# Fitting an antibody to a Streptomyces FAD-binding domain protein

How does an antibody grip a surface where charged side chains lie among prolines, valines and exposed backbone? It has to cover the nonpolar parts while leaving each polar group a partner or access to water. That is the problem posed by a patch of strands and loops on this target, an FAD-binding FR-type domain-containing protein from Streptomyces.

Target sequence: MTMTPAEAPSPEVQIVQVDATGTALLAVVVRCLATTRLGARFRCSSPDGQAVDLVLAEIRRYPQVPVDEVDPPHGARLVLTGAGADDLHFKPGDVLRGTNPTP

Starting antibody Fv: VH: QVQLQQSGPRLVRPSQTLSLTCAISGDSVSNDDDVWSWIRQSPSRGLEWLGRTYYMKRWINDYAVSVKSRITVNPDTSRNQFTLQLNSVTPEDTALYYCARADTRISFWFDVYDYWGQGTLVTVSS VL: QSALTQPASVSGSPGQSITISCTGTSSDVEKLYGVSWYQQHPDKAPKVLLYEVSKRASGVSSRFSGSKSGNTASLTISGLQAEDQADYHCSSSTRSSLVVFGGGTKLTVL

A model of the two together, with the target as the first chain:
Amino acid sequence: MTMTPAEAPSPEVQIVQVDATGTALLAVVVRCLATTRLGARFRCSSPDGQAVDLVLAEIRRYPQVPVDEVDPPHGARLVLTGAGADDLHFKPGDVLRGTNPTP
Amino acid sequence: QVQLQQSGPRLVRPSQTLSLTCAISGDSVSNDDDVWSWIRQSPSRGLEWLGRTYYMKRWINDYAVSVKSRITVNPDTSRNQFTLQLNSVTPEDTALYYCARADTRISFWFDVYDYWGQGTLVTVSS
Amino acid sequence: QSALTQPASVSGSPGQSITISCTGTSSDVEKLYGVSWYQQHPDKAPKVLLYEVSKRASGVSSRFSGSKSGNTASLTISGLQAEDQADYHCSSSTRSSLVVFGGGTKLTVL
Repeated sequence: MTMTPAEAPSPEVQIVQVDATGTALLAVVVRCLATTRLGARFRCSSPDGQAVDLVLAEIRRYPQVPVDEVDPPHGARLVLTGAGADDLHFKPGDVLRGTNPTP
Repeated sequence: QVQLQQSGPRLVRPSQTLSLTCAISGDSVSNDDDVWSWIRQSPSRGLEWLGRTYYMKRWINDYAVSVKSRITVNPDTSRNQFTLQLNSVTPEDTALYYCARADTRISFWFDVYDYWGQGTLVTVSS
Repeated sequence: QSALTQPASVSGSPGQSITISCTGTSSDVEKLYGVSWYQQHPDKAPKVLLYEVSKRASGVSSRFSGSKSGNTASLTISGLQAEDQADYHCSSSTRSSLVVFGGGTKLTVL
């Protein structure tokens, strides 16, 4: 095994709907644009310019089926965690791009 | 109305490349709501999904593990069609080949094939 | 591929209800990520009946219904009619969003 394996394509998702926001939690329904795996990280900016680092904590397909990844062309419900998540004001059409965890 | 019209040779010799074309009317191959697949059918294997092409910010292809080393599915936006190429064919590739569309507005979560081509019976024989 | 297992054939009489099963047999498909059902008459392309386990495609009779329990999905046809004589195929998504079909079931209406 290598200490730094070759990177897969960067995770990328397009928000279709925001289901919930909380203090450190964001739940969204997304359309998958590139393979996105549990533990992926997304660096985001709030409207005030504050940096928010989100970690993908849960992926569900067909609302109630937990999975470890989502792949194009399909969608999923994502739960993302990070302090300041409730300061983000995502809307339909917004795209998140990040980094998948090393295998 | 969406229609898928298939064309291509019906007889291919072993070791050659099988090539089929699916021409689309009533829709665009580059429509980012749509996924374009090839599916074949044989008595011994039933329906077998081979692969797909679709546009979501960029062109993406996914292929079945069983054929991944031999298959290419290509869109052609100028002719509004997509093609199947299957290299190094054997008689086990003899099948009725279909192209099919999945509209992500029908199912956001999974491929649901709502339009199919007429089918092309391809025989692989010397 | 035998990753989705269907009975080879089922039969029924007009007016009866019948059920066709589709069982995921590998770890990649056993959770049945979004089962669809297709009807295929002889010499015709398949036609989608149900998707997402139980949703009917546009124009499909309410005599067709779907369910899932554990690793098995079911297509039920009530009020069986002669025109229902056809082959029936299930499909499911893999964990990585690829597509798998079952081996098909021939329904005979007696």

All structures and outcomes here are computed predictions, untested by experiment. Each mutant is ranked against the working design, the best one so far. Numbering is sequential along each chain, not by an antibody scheme. Antibody residues are marked heavy or light, and unmarked residues belong to the target.

## The heavy-chain loops and CDR-L3

Q: How does predicted affinity change with heavy V35A, heavy R52V and light S97F?

A: It falls, and the start remains the working design. These substitutions shrink side chains in CDR-H1 and CDR-H2, remove a positive charge and add a ring to CDR-L3. Neither the start nor the mutant is placed reliably on the target, so contacts cannot explain the result.

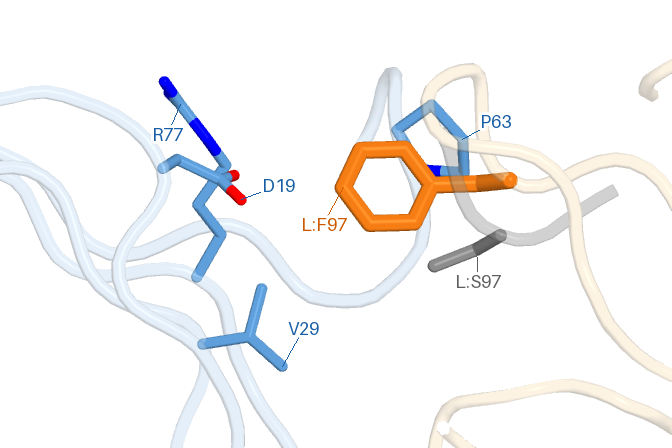
Light S97F near target D19, V29, P63 and R77, with the earlier binder laid onto the new pose; the old side chain is gray, the new one orange and the target residues blue. Dashes in these pictures mark polar contacts in a single prediction; the discussion ignores those that don't recur across predictions.

Q: Does the mutant with light S96G and light S97G gain or lose affinity?

A: It is predicted to lose affinity and is set aside. Two glycines in place of serines may loosen CDR-L3, but there is no trustworthy pose to check that against.

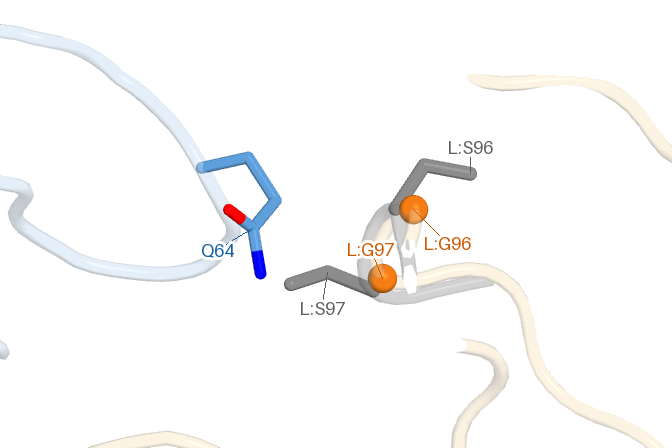
Light S96G and light S97G near target Q64, with the earlier binder laid onto the new pose.

Q: What impact does heavy W109V have on binding?

A: Negative, by the prediction, so the tryptophan stays. This lone substitution swaps a broad ring in CDR-H3 for a small branched group. Size or aromatic character may matter here, though the binding geometry is unresolved.

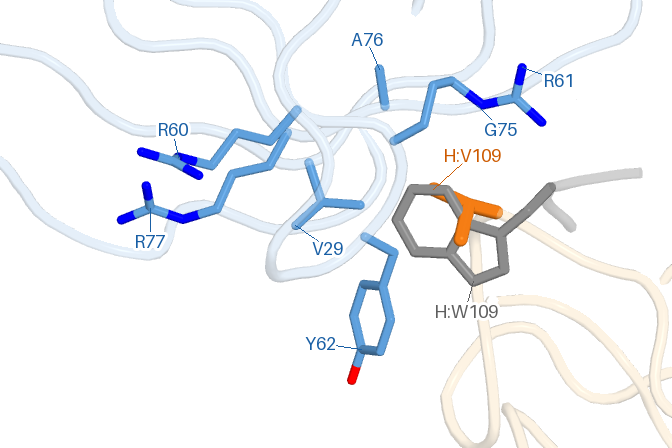
Heavy W109V with target V29, Y62, G75, A76 and R77.

Q: What happens to predicted affinity with heavy R58I and light S93Q?

A: It falls, and neither substitution is kept. CDR-H2 loses a charge while CDR-L3 gains a longer polar side chain. The uncertain pose offers no explanation.

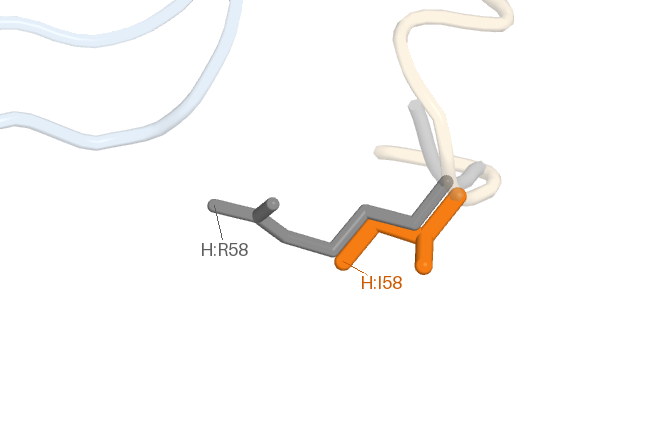
Heavy R58I, with the earlier binder laid onto the new pose and no target residue near enough to draw.

Q: Is affinity gained or lost with heavy W109L and light S93Y?

A: The prediction is a loss, and both are dropped. Leucine, like valine, may be a poor stand-in for tryptophan, but the CDR-L3 tyrosine could also be responsible, and the placement remains unreliable.

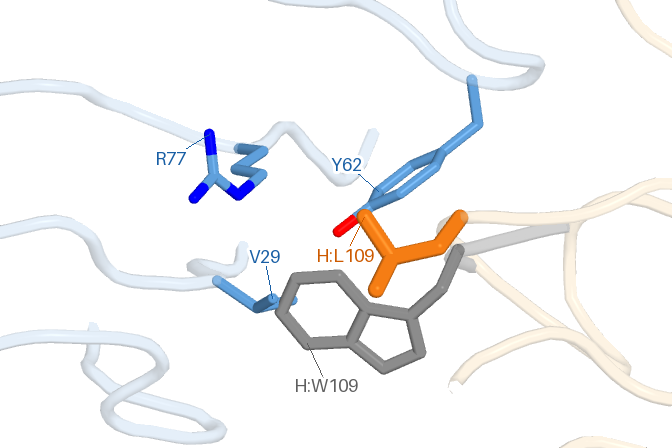
Heavy W109L near target V29, Y62 and R77, with the earlier binder laid onto the new pose.

Q: How does heavy D111E affect binding?

A: The predicted effect is negative, so aspartate stays. Glutamate keeps the charge and adds one methylene, suggesting that reach matters at this CDR-H3 position. There are no dependable contacts to show why.

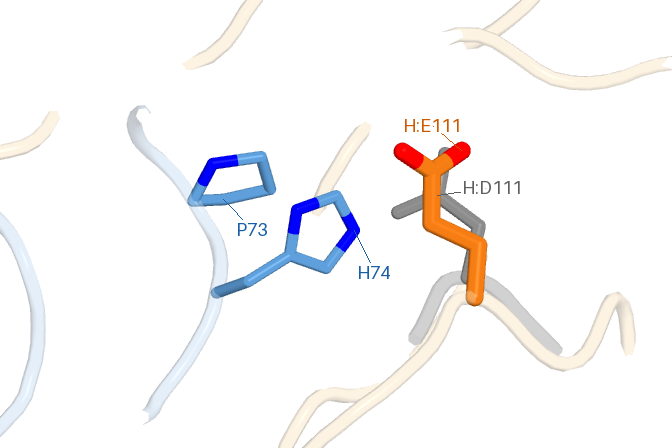
Heavy D111E beside target P73 and H74.

Q: How does predicted affinity respond to heavy M56Y with heavy W109V?

A: It falls, leaving the working design unchanged. A tyrosine in CDR-H2 does not rescue the valine substitution, which already ranks worse alone. With no settled pose, the tyrosine's own effect is unclear.

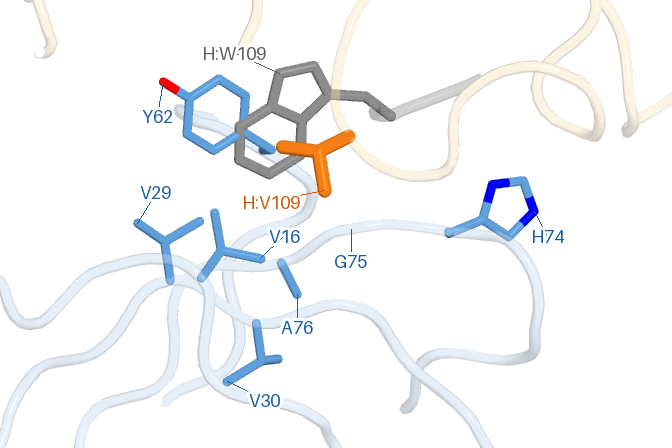
Heavy W109V with target V16, V29, Y62, H74 and G75.

Q: Does the heavy T104I mutant gain or lose affinity?

A: It gains predicted affinity and becomes the working design. The antibody now has a well-defined pose, with heavy I104 of CDR-H3 resting against target R31. Arginine has a hydrocarbon stem beneath its charged tip, and isoleucine plausibly suits that surface better than the smaller, polar threonine.

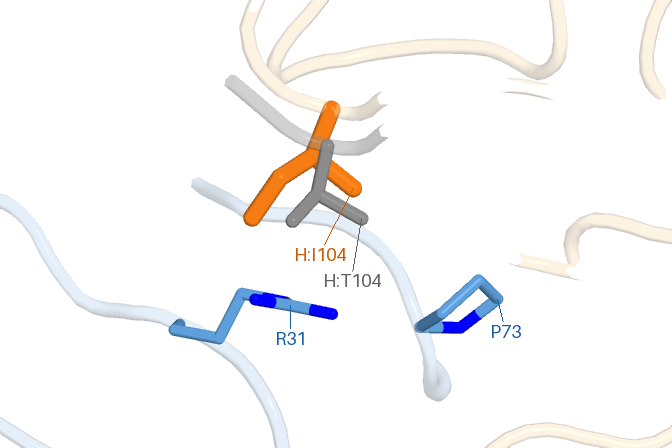
Heavy T104I beside target R31 and P73.

## Around the target's proline-containing loops

Q: What is the impact of heavy M56H, heavy F108L and heavy D111E together?

A: Strongly negative in the prediction, so none is carried forward. In the working design, heavy M56 lies against R31, L33 and P73. Heavy F108 covers V16, V29, V30, R31 and G75, and its backbone hydrogen-bonds to that of G75. Heavy D111 hydrogen-bonds to H74 through both backbone and side chain.

The mutant has no reliable pose. A longer acid may spoil the fit to H74, in keeping with heavy D111E alone, but any of the three substitutions could contribute.

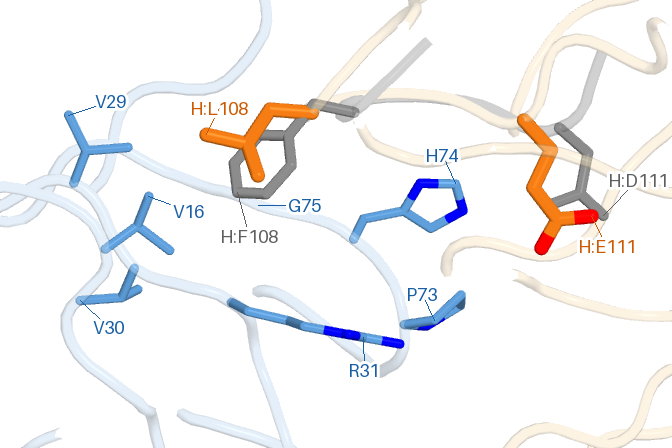
Heavy F108L and heavy D111E with target V16, V29, R31, H74 and G75.

Q: How does predicted affinity change with heavy R52I and heavy F110I?

A: It falls sharply, and the working design stands. Before the substitutions, heavy R52 hydrogen-bonds to the backbone of P72 and touches P73, while heavy F110 leans on R61 and Y62. Afterward, the placement is uncertain. Isoleucine offers neither a side-chain hydrogen-bond donor nor a ring, but this pair cannot show which loss matters.

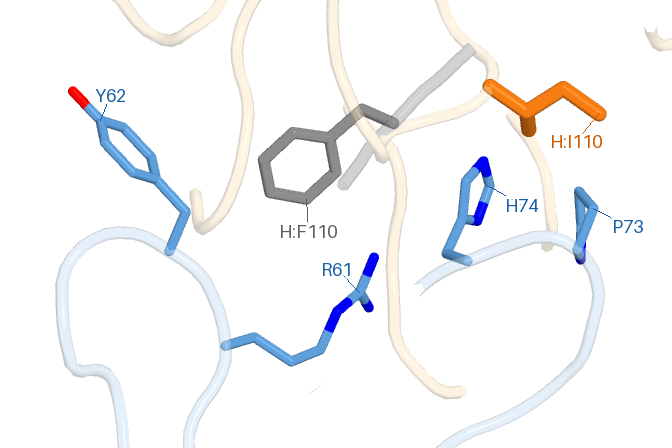
Heavy F110I near target R61, Y62, P73 and H74, with the mutant laid onto the earlier design's pose.

Q: Is affinity gained or lost with heavy Y54F, heavy F110H and light S97R?

A: A large gain is predicted, and all three enter the working design. Heavy F54 covers P72 and P73 as the tyrosine does, so the hydroxyl seems dispensable. Heavy H110 gives up the phenylalanine's packing against R61 and Y62 and only grazes H74. Where light S97 merely brushes the target, light R97 settles against R61 and D71. The acidic D71 may offset the cost of bringing two arginines close.

Elsewhere, heavy I60 now meets P72, heavy W109 meets V29 and light Y33 meets R61. Packing is lost between heavy R52 and P73, heavy M56 and R31, and heavy F108 and V30. The benefit may lie in this wider adjustment and cannot be assigned to one substitution.

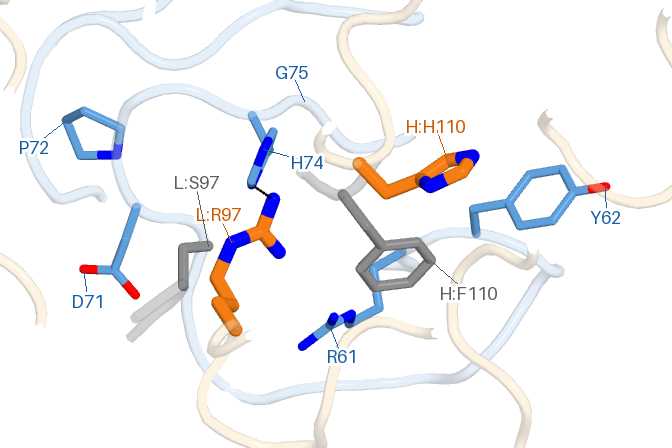
Light S97R and heavy F110H with target R61, Y62, D71, P72 and H74.

Q: How do heavy R52Y and light Y33F affect binding?

A: The predicted effect is strongly negative, and both are set aside. Locally, contacts grow. Heavy R52 only skims H74, whereas heavy Y52 lies against P72 and P73 and hydrogen-bonds to the P72 backbone. In CDR-L1, light F33 keeps the tyrosine's contacts with R61 and V65 and adds V67.

However, the pose shifts. Heavy M56 leaves P72 and P73 and picks up R31, heavy I60 reaches L33, and the salt bridge to E12 passes from heavy K57 to heavy R58. The new contacts may come at the price of a poorer overall fit.

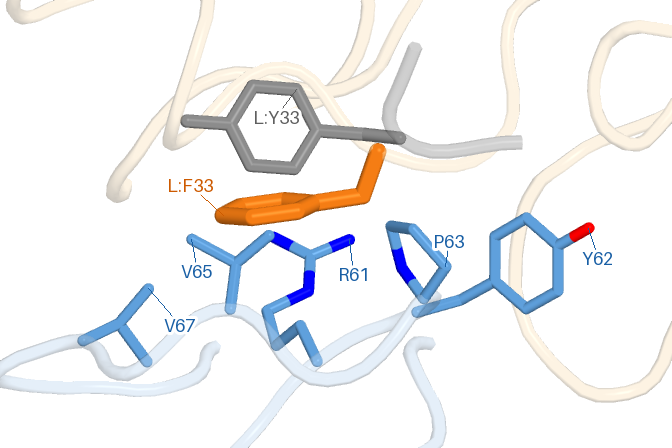
Light Y33F with target R61, Y62, P63, V65 and V67.

Q: What happens to predicted affinity with heavy M56H and light R97S?

A: It drops steeply, so methionine and arginine stay. In the working design, heavy M56 nestles against L33, P72 and P73, and light R97 against R61 and D71. The mutant cannot be placed with confidence. Histidine may suit that nonpolar patch less well than flexible methionine, and serine lacks arginine's reach, but their effects are not separated here.

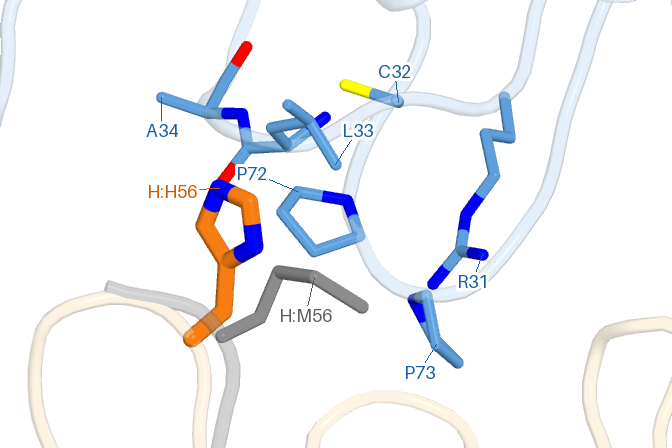
Heavy M56H near target R31, L33, P72 and P73, with the mutant laid onto the earlier design's pose.

## The strand surface and the light-chain edge

Q: Does the mutant with heavy F108L and light V53F gain or lose affinity?

A: It is predicted to gain affinity, and both substitutions join the working design. Heavy L108 gives up the ring's contacts with V16 and V29 and gains R31, while keeping the packing and backbone hydrogen bond at G75. In CDR-L2, light F53 touches Y62 as the valine does, perhaps offering it a broader face. Heavy W109 also reaches R77.

Either substitution could drive the gain. Leucine is tolerated here, which suggests that the earlier triple mutant containing it suffers from its other substitutions or its different background.

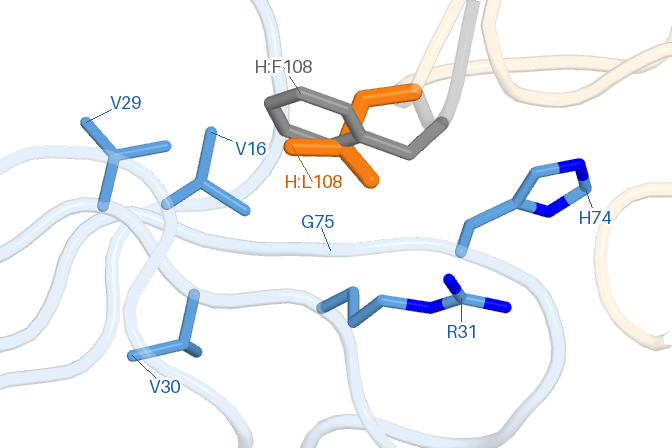
Heavy F108L with target V16, V29, R31 and G75.

Q: What impact does light S93G have on binding?

A: Negligible, by the prediction, so the working design keeps serine. Both residues make only glancing contact with R61. Nearby, light R97 trades its packing against R61 for packing and a salt bridge with E69, with no clear net benefit.

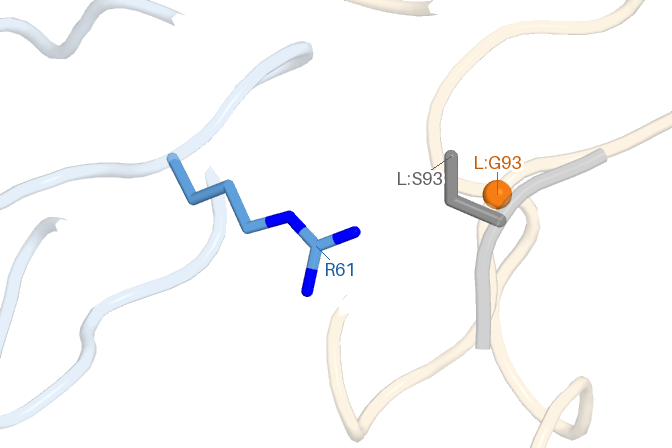
Light S93G beside target R61.

## The whole interface

The best design of the series carries heavy Y54F, heavy T104I, heavy F108L, heavy F110H, light V53F and light S97R. Its predicted binding is far better than that of the start, and its interface is modelled with confidence.

Final sequence: VH: QVQLQQSGPRLVRPSQTLSLTCAISGDSVSNDDDVWSWIRQSPSRGLEWLGRTFYMKRWINDYAVSVKSRITVNPDTSRNQFTLQLNSVTPEDTALYYCARADIRISLWHDVYDYWGQGTLVTVSS VL: QSALTQPASVSGSPGQSITISCTGTSSDVEKLYGVSWYQQHPDKAPKVLLYEFSKRASGVSSRFSGSKSGNTASLTISGLQAEDQADYHCSSSTRSRLVVFGGGTKLTVL

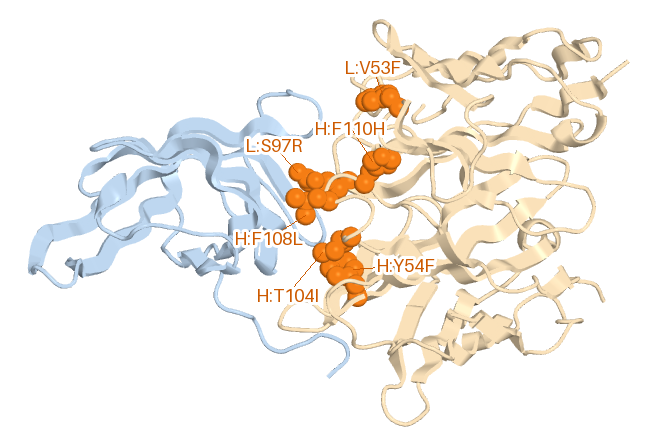
The final complex, with the target pale blue, the binder pale orange and the side chains that differ from the start as orange spheres.

On the target's strands, the predictions favor nonpolar side chains from CDR-H3. Heavy I104 against R31 is the only improvement traced to a single substitution. Heavy L108 meets R31 and pairs its backbone with G75, while the large ring of heavy W109 spans V29, Y62, G75, A76 and R77.

Over the loops, they favor a nonpolar cover for the P72–P73 pair, made of heavy V35, heavy F54, heavy M56 and heavy I60. Aromatic rings line the light-chain side, with light F53 on Y62 and light Y33 on R61 and V65.

Polar partners complete the modelled site. Salt bridges join heavy D33 to R31, heavy K57 to E12 and light R97 to D71, and the short acid heavy D111 hydrogen-bonds to H74. Backbone hydrogen bonds link heavy D32 to R31, light E52 to Y62, and light T94 and light R95 to R61.

The predictions argue against shrinking heavy W109 or lengthening heavy D111. Histidine in place of heavy M56, replacements for heavy R52 and paired glycines in CDR-L3 also rank worse, though they are tried only in combination. An added contact is no guarantee of better predicted binding, especially when the rest of the interface moves with it.